# Side-chain swaps in a minibinder against a Fibrisoma receiver protein

The target is a response regulator receiver protein from Fibrisoma.

Target sequence: MTAFVPTVLTPLIYVIDDDQDDCLFVKMALSHHYQHCVVRTFQDGSSLLTHLTHQLDVRLPDLLVLDLDMPILTGFELLTFLKKNSEYKTIPIVVVTGLEQKEAMERCLALGAAAYLPKKIVYHKPSATVDCLKPYWSSLGSQPLSAQFLDVQDLPSN

Starting binder sequence: PSLEELLKQVPPEEREIVLEFAKEIKKYKKNPTPENYDAALKEYEKLMDTDKIPQDLKIRIMRVVLKQ

Co-folded model of the target and the binder:
């Protein structure tokens, strides 16, 4: 399974969502619009945490795309765990979720998410969404922009 | 809306791209190998790259096909 190890210059992106179809959509959008990245998908927090703690990719991902609405181990709980851990807290985490309540968005940002994107925006403008995500990994160790709430109106038209 | 209903809104010469995309996604979901992923991705790229299908229709097609 791990015969390929991404180089330092190849972005490594983890996508966590219990809906396999949403994972596939995000993976295909990233692969098409940013061809030089490696995307790994996880359907639950336990498989993600096993992958991280056993260091199966040799390095941490450059970006983690996280859904909040998951059974058993919620995205809020996973976000909290990752951001309290001294090793994993440096991973930029962008939340992509169908929860559109202002309180959920404020909570994610307070917990340390770099950004919050409603799933409908990702589905409506996939290329613009990928372009918005690039700054979190393209500068090889530069700090990402501050966490921001993103709206469809805030994304580039083309 | 079913895939058949969405296809009626697609120009006839572009319908094969949609049908091949649906076919390759089905193959990948049945047997998720790297080869089947690459084949599905190639058809995804053809669908997203054509300018003959409105963008909102492409997204509706993708949602229906991915949920099959």
């Amino acid at each position: 399974m791990t015969a390929f190890v991404p180089t330092v210059l190849t972005p490594l992106i983890y996508v966590i969502d219990d809906d396999q179809d949403d994972c596939l959509f995000v993976k295909m959008a990233l692969s098409h619009h940013y061809q030089h990245c490696v995307v790994r998908t996880f359907q639950d927090g336990s498989s993600l945490l096993t992958h991280l703690t056993h260091q199966l990719d040799v390095r941490l991902p450059d970006l983690l795309v996280l859904d909040l609405d998951m059974p058993i181990l919620t995205g809020f709980e996973l976000l909290t765990f990752l951001k309290k851990n001294s090793e994993y807290k440096t991973i930029p985490i962008v939340v992509v979720t169908g929860l559109e309540q202002k309180e959920a968005m404020e909570r994610c940002l307070a917990l340390g998410a770099a950004a919050y994107l409603p799933k409908k925006i990702v589905y409506h403008k996939p290329s613009a969404t990928v372009d918005c995500l690039k700054p979190y990994w393209s500068s090889l160790g530069s700090q990402p922009l501050s966490a921001q709430f993103l709206d469809v109106q805030d994304l580039p038209s083309n | 809306p079913s895939l058949e209903e969405l296809l009626k809104q697609v120009p006839p010469e572009e319908r094969e791209i949609v049908l091949e995309f649906a076919k390759e996604i089905k193959k990948y979901k049945k047997n998720p190998t790297p080869e089947n992923y690459d084949a599905a991705l190639k058809e995804y790229e053809k669908l997203m790259d054509t300018d003959k299908i409105p963008q909102d229709l492409k997204i509706r097609i993708m949602r229906v096909v991915l949920k099959q």

All structures and binding effects described here are computed, and none has been measured.

## 1. K67R

Binder K67, on helix 4, forms a salt bridge with target D19 and rests against target D21. In the K67R variant, predicted recognition of the target is intact. Arginine preserves the positive charge, which may be why, but the modelled complex is too uncertain to show its contacts. The swap is not kept.

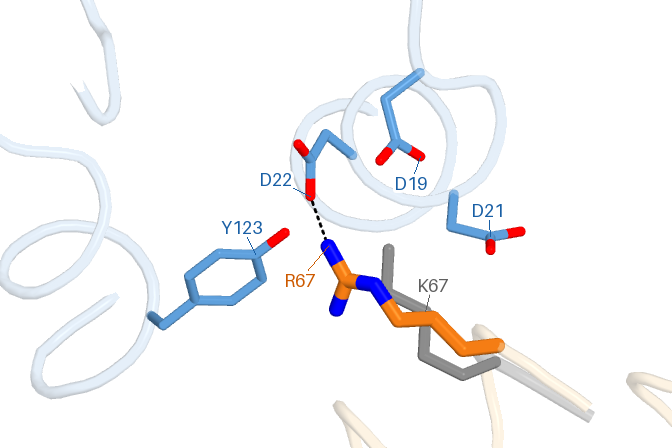
K67R near target D19, D21, D22 and Y123, with the old side chain gray, the new one orange and target residues blue. Throughout, dashed lines are the polar contacts of just the one model drawn; some don't hold up in repeat predictions, and the text doesn't count them.

## 2. L41F

Binder L41, on helix 3, lies against target M28 and S31. The prediction marks L41F as probably neutral. The ring keeps both contacts and reaches target H32, while binder Y37 loses its hydrogen bond to target S31. Gain and loss may cancel, and L41 stays.

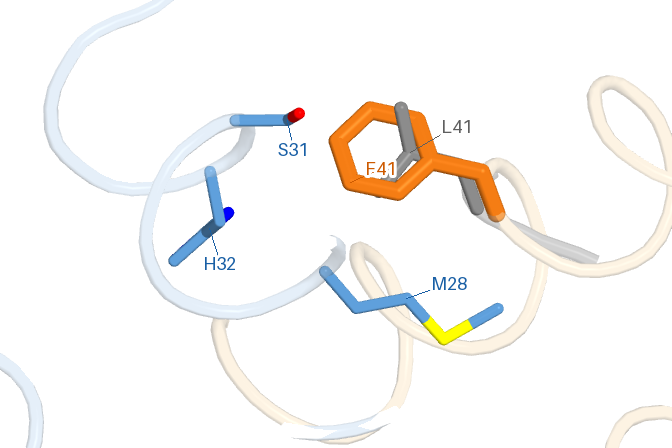
L41F beside target M28, S31 and H32.

## 3. Y44K

Binder Y44, on helix 3, packs against target M28 and H32. For the Y44K variant, predicted affinity falls relative to the best design so far. The lysine cannot be placed reliably, but a flexible, charged chain is probably a poor substitute for a broad ring against methionine and histidine. Y44 stays.

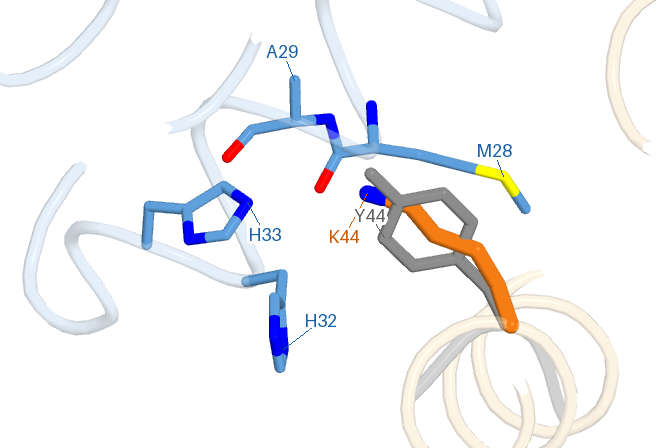
Y44K laid onto the earlier design's pose, with target M28, A29, H32 and H33.

## 4. K29A

Binder K29, on helix 2, makes a salt bridge with target D21. Once K29A is introduced, the modelled interaction weakens. No dependable structure emerges, but alanine has neither the charge nor the reach to pair with aspartate, so losing the bridge is the likely cost. K29 stays.

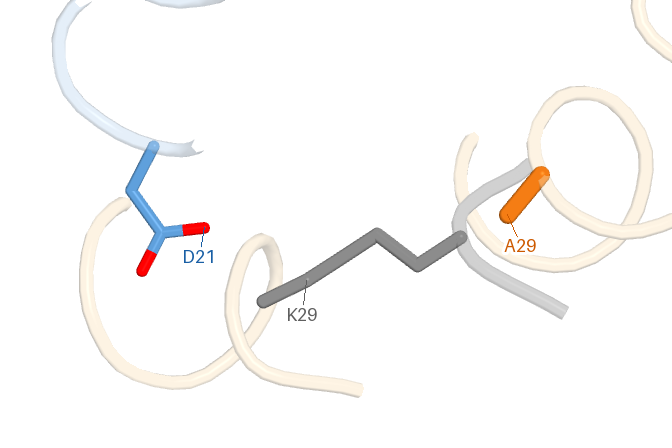
K29A opposite target D21.

## 5. Y37W/M48T

On binder helix 3, Y37 contacts target L24, K27 and M28 and hydrogen-bonds to S31, while binder M48 only grazes target H32. In the Y37W/M48T variant, computed recognition is poorer, and the new contacts are uncertain. Tryptophan may be too bulky here, or the β-branched threonine may suit the helix poorly. Neither swap can be blamed individually, and both are dropped.

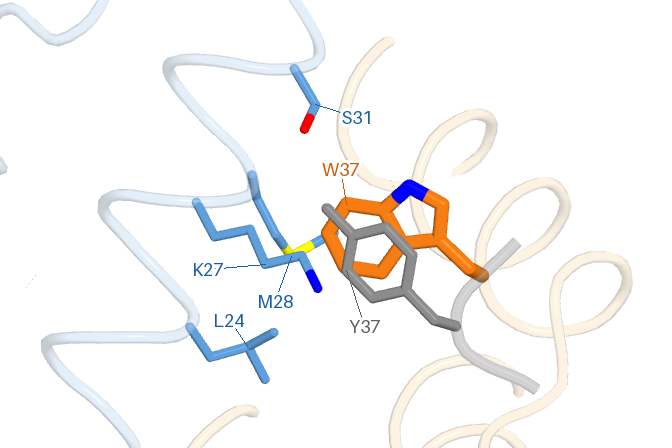
Y37W among target L24, K27, M28 and S31.

## 6. L66F

Binder L66, on helix 4, sits against target L24 and F25. L66F is predicted to make little difference. Phenylalanine retains those partners and adds target M28, so leucine seems already to cover this hydrophobic patch adequately. The starting sequence remains the best design so far.

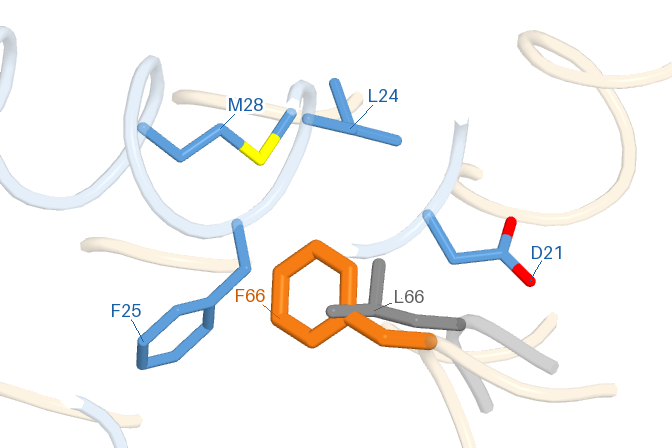
L66F with target D21, L24, F25 and M28.

## 7. E45S

Binder E45, on helix 3, leans on target H32. For the E45S variant, predicted affinity rises sharply. Serine forms a hydrogen bond with that histidine, and binder M48 now packs against it too. A short polar side chain probably meets the imidazole ring at a better distance than glutamate does, while leaving room for its neighbours. E45S is carried forward.

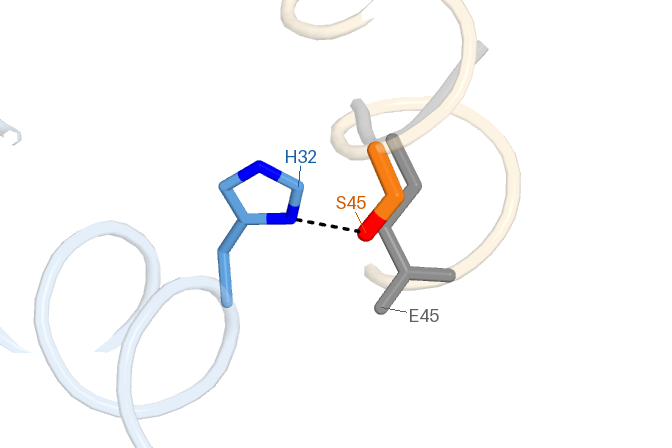
E45S next to target H32.

## 8. Q55D

Binder Q55, on helix 4, only brushes target H124 and P126. With Q55D in place, the modelled interaction persists essentially unaltered. The shorter aspartate has no consistent target partner, which suggests that this peripheral position contributes little with either residue. Q55 stays.

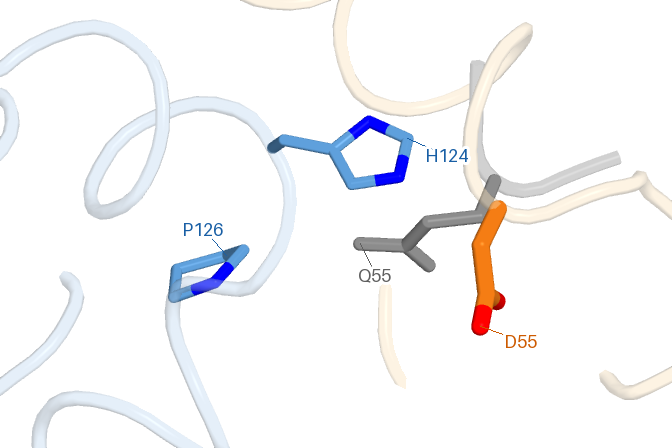
Q55D near target H124 and P126.

## 9. Y37F

Binder Y37 lays its ring across target L24, K27 and M28 and hydrogen-bonds to target S31. In the Y37F variant, predicted recognition is better. Phenylalanine touches all the same residues, with simple packing replacing the hydrogen bond. Elsewhere, binder L41 gains contact with target H32, and binder I59 loses contact with target Y123.

The ring appears to be what matters. A hydroxyl must shed water to enter an interface, and its hydrogen bond may not repay that cost here. Y37F joins E45S in the best design so far.

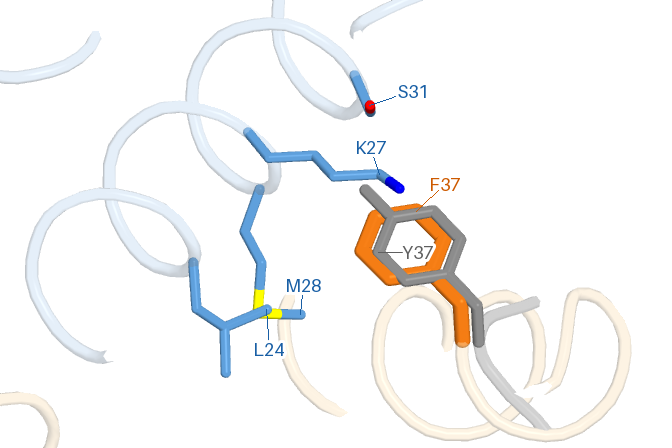
Y37F among target L24, K27, M28 and S31.

## 10. K27E/K67R

Binder K27, on helix 2, has no lasting contact with the target, and binder K67 now only skims target D21. By prediction, K27E/K67R is probably a neutral change. E27 likewise finds no partner, while R67 forms salt bridges with target D19, D21 and D22. Charge pairs exposed to water often yield little net energy, though the charge reversal at binder position 27 could also mask a benefit. Neither swap is kept.

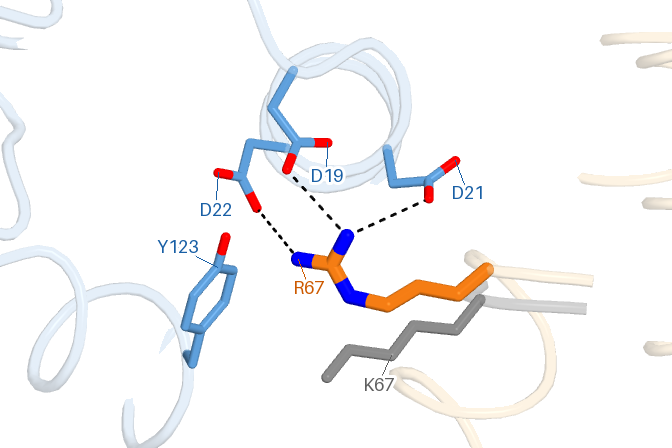
K67R with target D19, D21, D22 and Y123.

## 11. F21L/K67R

Binder F21, on helix 2, makes marginal contact with target M28, as binder K67 does with target D21. For the F21L/K67R variant, computed affinity rises over the best design so far. L21 has no regular target contact, R67 bridges to target D19 and D21, and binder L66 now meets target D21.

Arginine suits this acidic patch, yet it brought no predicted gain in trials 1 and 10, so its contacts alone do not explain the result. The smaller leucine might let the binder's helices settle differently, but it is never tried alone. Both swaps are carried forward and share the credit.

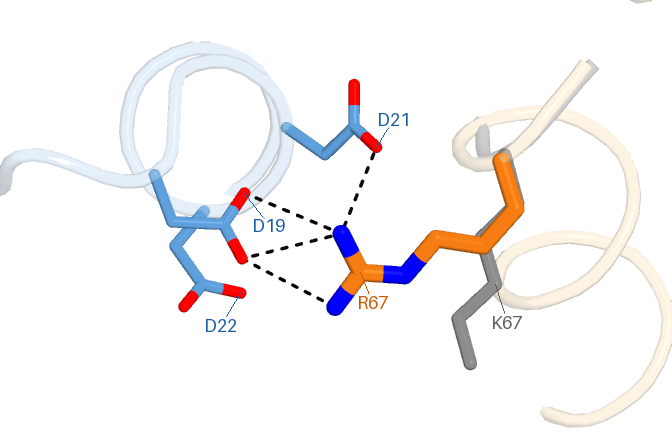
K67R facing target D19, D21 and D22.

## 12. Y44I/I59L

Binder Y44 now covers target M28, A29 and H32, and binder I59, on helix 4, is again in contact with target Y123. Once Y44I/I59L is introduced, the predicted interaction weakens greatly, and no trustworthy arrangement of the complex is found. Given trial 3, loss of the tyrosine ring is a reasonable suspect, although I59L may contribute. Both swaps are discarded.

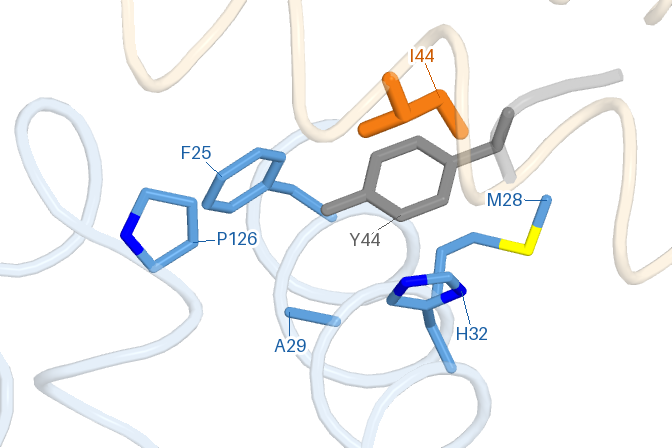
Y44I with target F25, M28, A29, H32 and P126.

## 13. I59A

Binder I59 presents a bulky, branched side chain to target Y123. In the I59A variant, modelled recognition improves. Alanine contacts both Y123 and H124 of the target. Binder R63 and L66 also reach target Y123, and binder Y44 reaches target F25. Trimming the side chain plausibly lets helix 4 approach more closely, so that a smaller residue yields broader packing. I59A is carried forward.

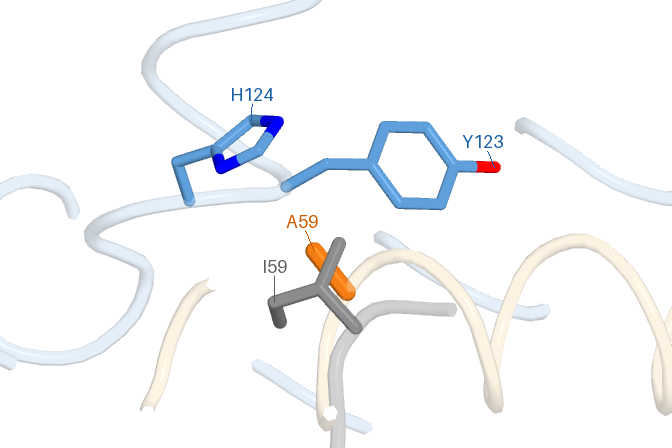
I59A beside target Y123 and H124.

## 14. D49E

Binder D49, on helix 3, hydrogen-bonds to target H32. D49E is expected to leave binding about the same. The longer glutamate trades the hydrogen bond for packing against the same histidine, suggesting that this particular bond is replaceable. D49 stays.

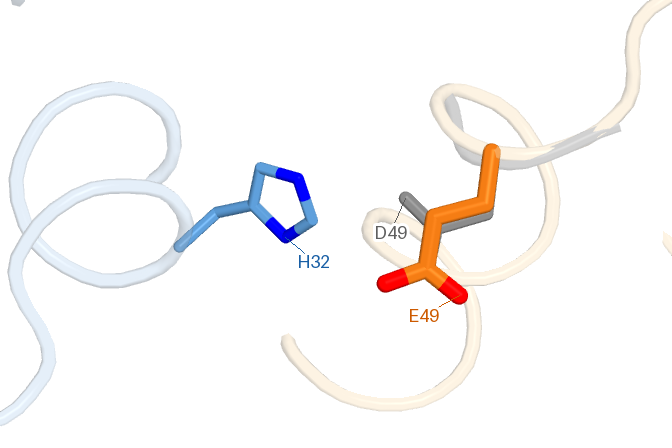
D49E next to target H32.

## 15. Y44D

Binder Y44 by now spans target F25, M28, A29 and H32. For the Y44D variant, predicted affinity falls. Aspartate retains contact only with target M28. It probably leaves much of a largely nonpolar surface uncovered while placing a charge beside it. As with lysine and isoleucine, the result fits a need for a large ring, and Y44 stays.

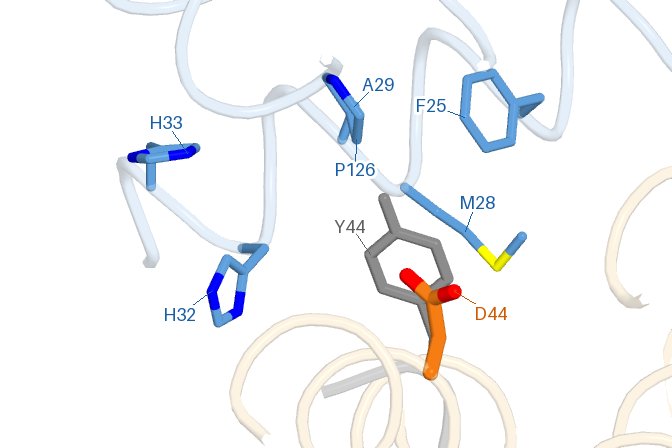
Y44D with target F25, M28, A29, H32, H33 and P126.

## 16. Y28W

Binder Y28, on helix 2, rests on target L24. Once Y28W is introduced, the computed interaction holds steady. Tryptophan adds contact with target Q20 and binder I25 gains target L24, but binder A59 loses target Y123. The larger ring seems to redistribute the packing without improving it, and the swap is not kept.

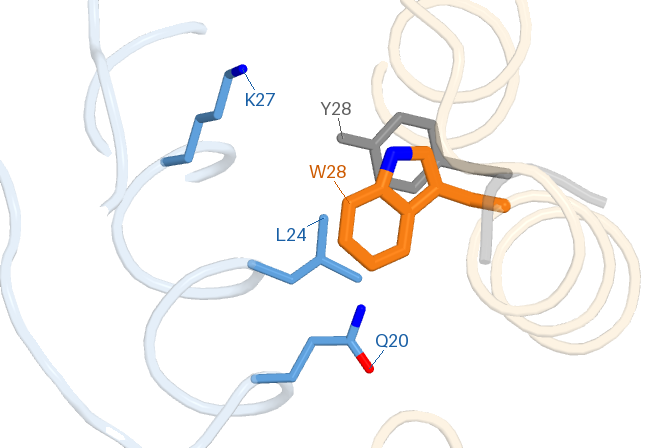
Y28W near target Q20, L24 and K27.

## The final design and the target's preferences

The best design overall comes from trial 13 and carries F21L/Y37F/E45S/I59A/K67R. It is predicted to bind far better than the starting design, and its interface is modelled with confidence.

Final binder sequence: PSLEELLKQVPPEEREIVLELAKEIKKYKKNPTPENFDAALKEYSKLMDTDKIPQDLKARIMRVVLRQ

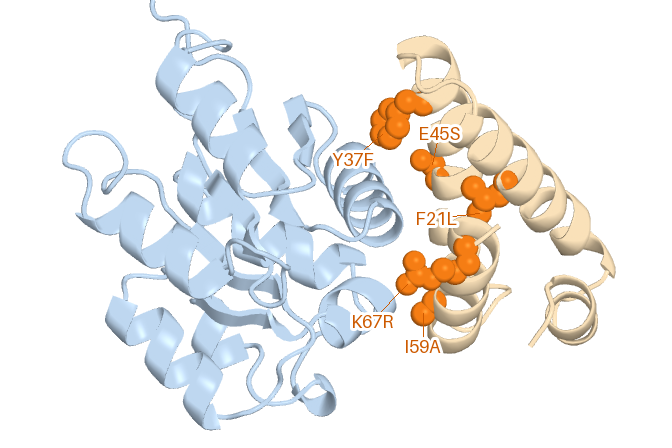
The whole final complex, with the target pale blue, the binder pale orange and side chains that differ from the start as orange spheres.

The predictions favor nonpolar cover for the target helix bearing L24, F25 and M28. Binder F37 and Y44 supply the central rings, supported by binder Y28, L41, M62 and L66. Around target H32, they favor a small hydrogen-bonding residue at binder position 45, flanked by M48 and either acidic residue at 49. Opposite target Y123 and H124, they favor alanine at binder position 59, with binder R63 packing against Y123 and binder D56 hydrogen-bonding to H124.

At the target's acidic patch, the predictions favor a positive charge at binder position 29 to pair with target D21. The case for binder R67 is weaker: it accompanies a gain only alongside F21L, and its salt bridges are not among the final model's contacts.

The swaps to avoid, on these predictions, are those that remove the ring at binder position 44 or the charge at 29, along with the Y37W/M48T combination. Larger side chains at binder positions 28, 41 and 66 are tolerated but bring no predicted benefit, whereas trimming at 37, 45 and 59 is favored.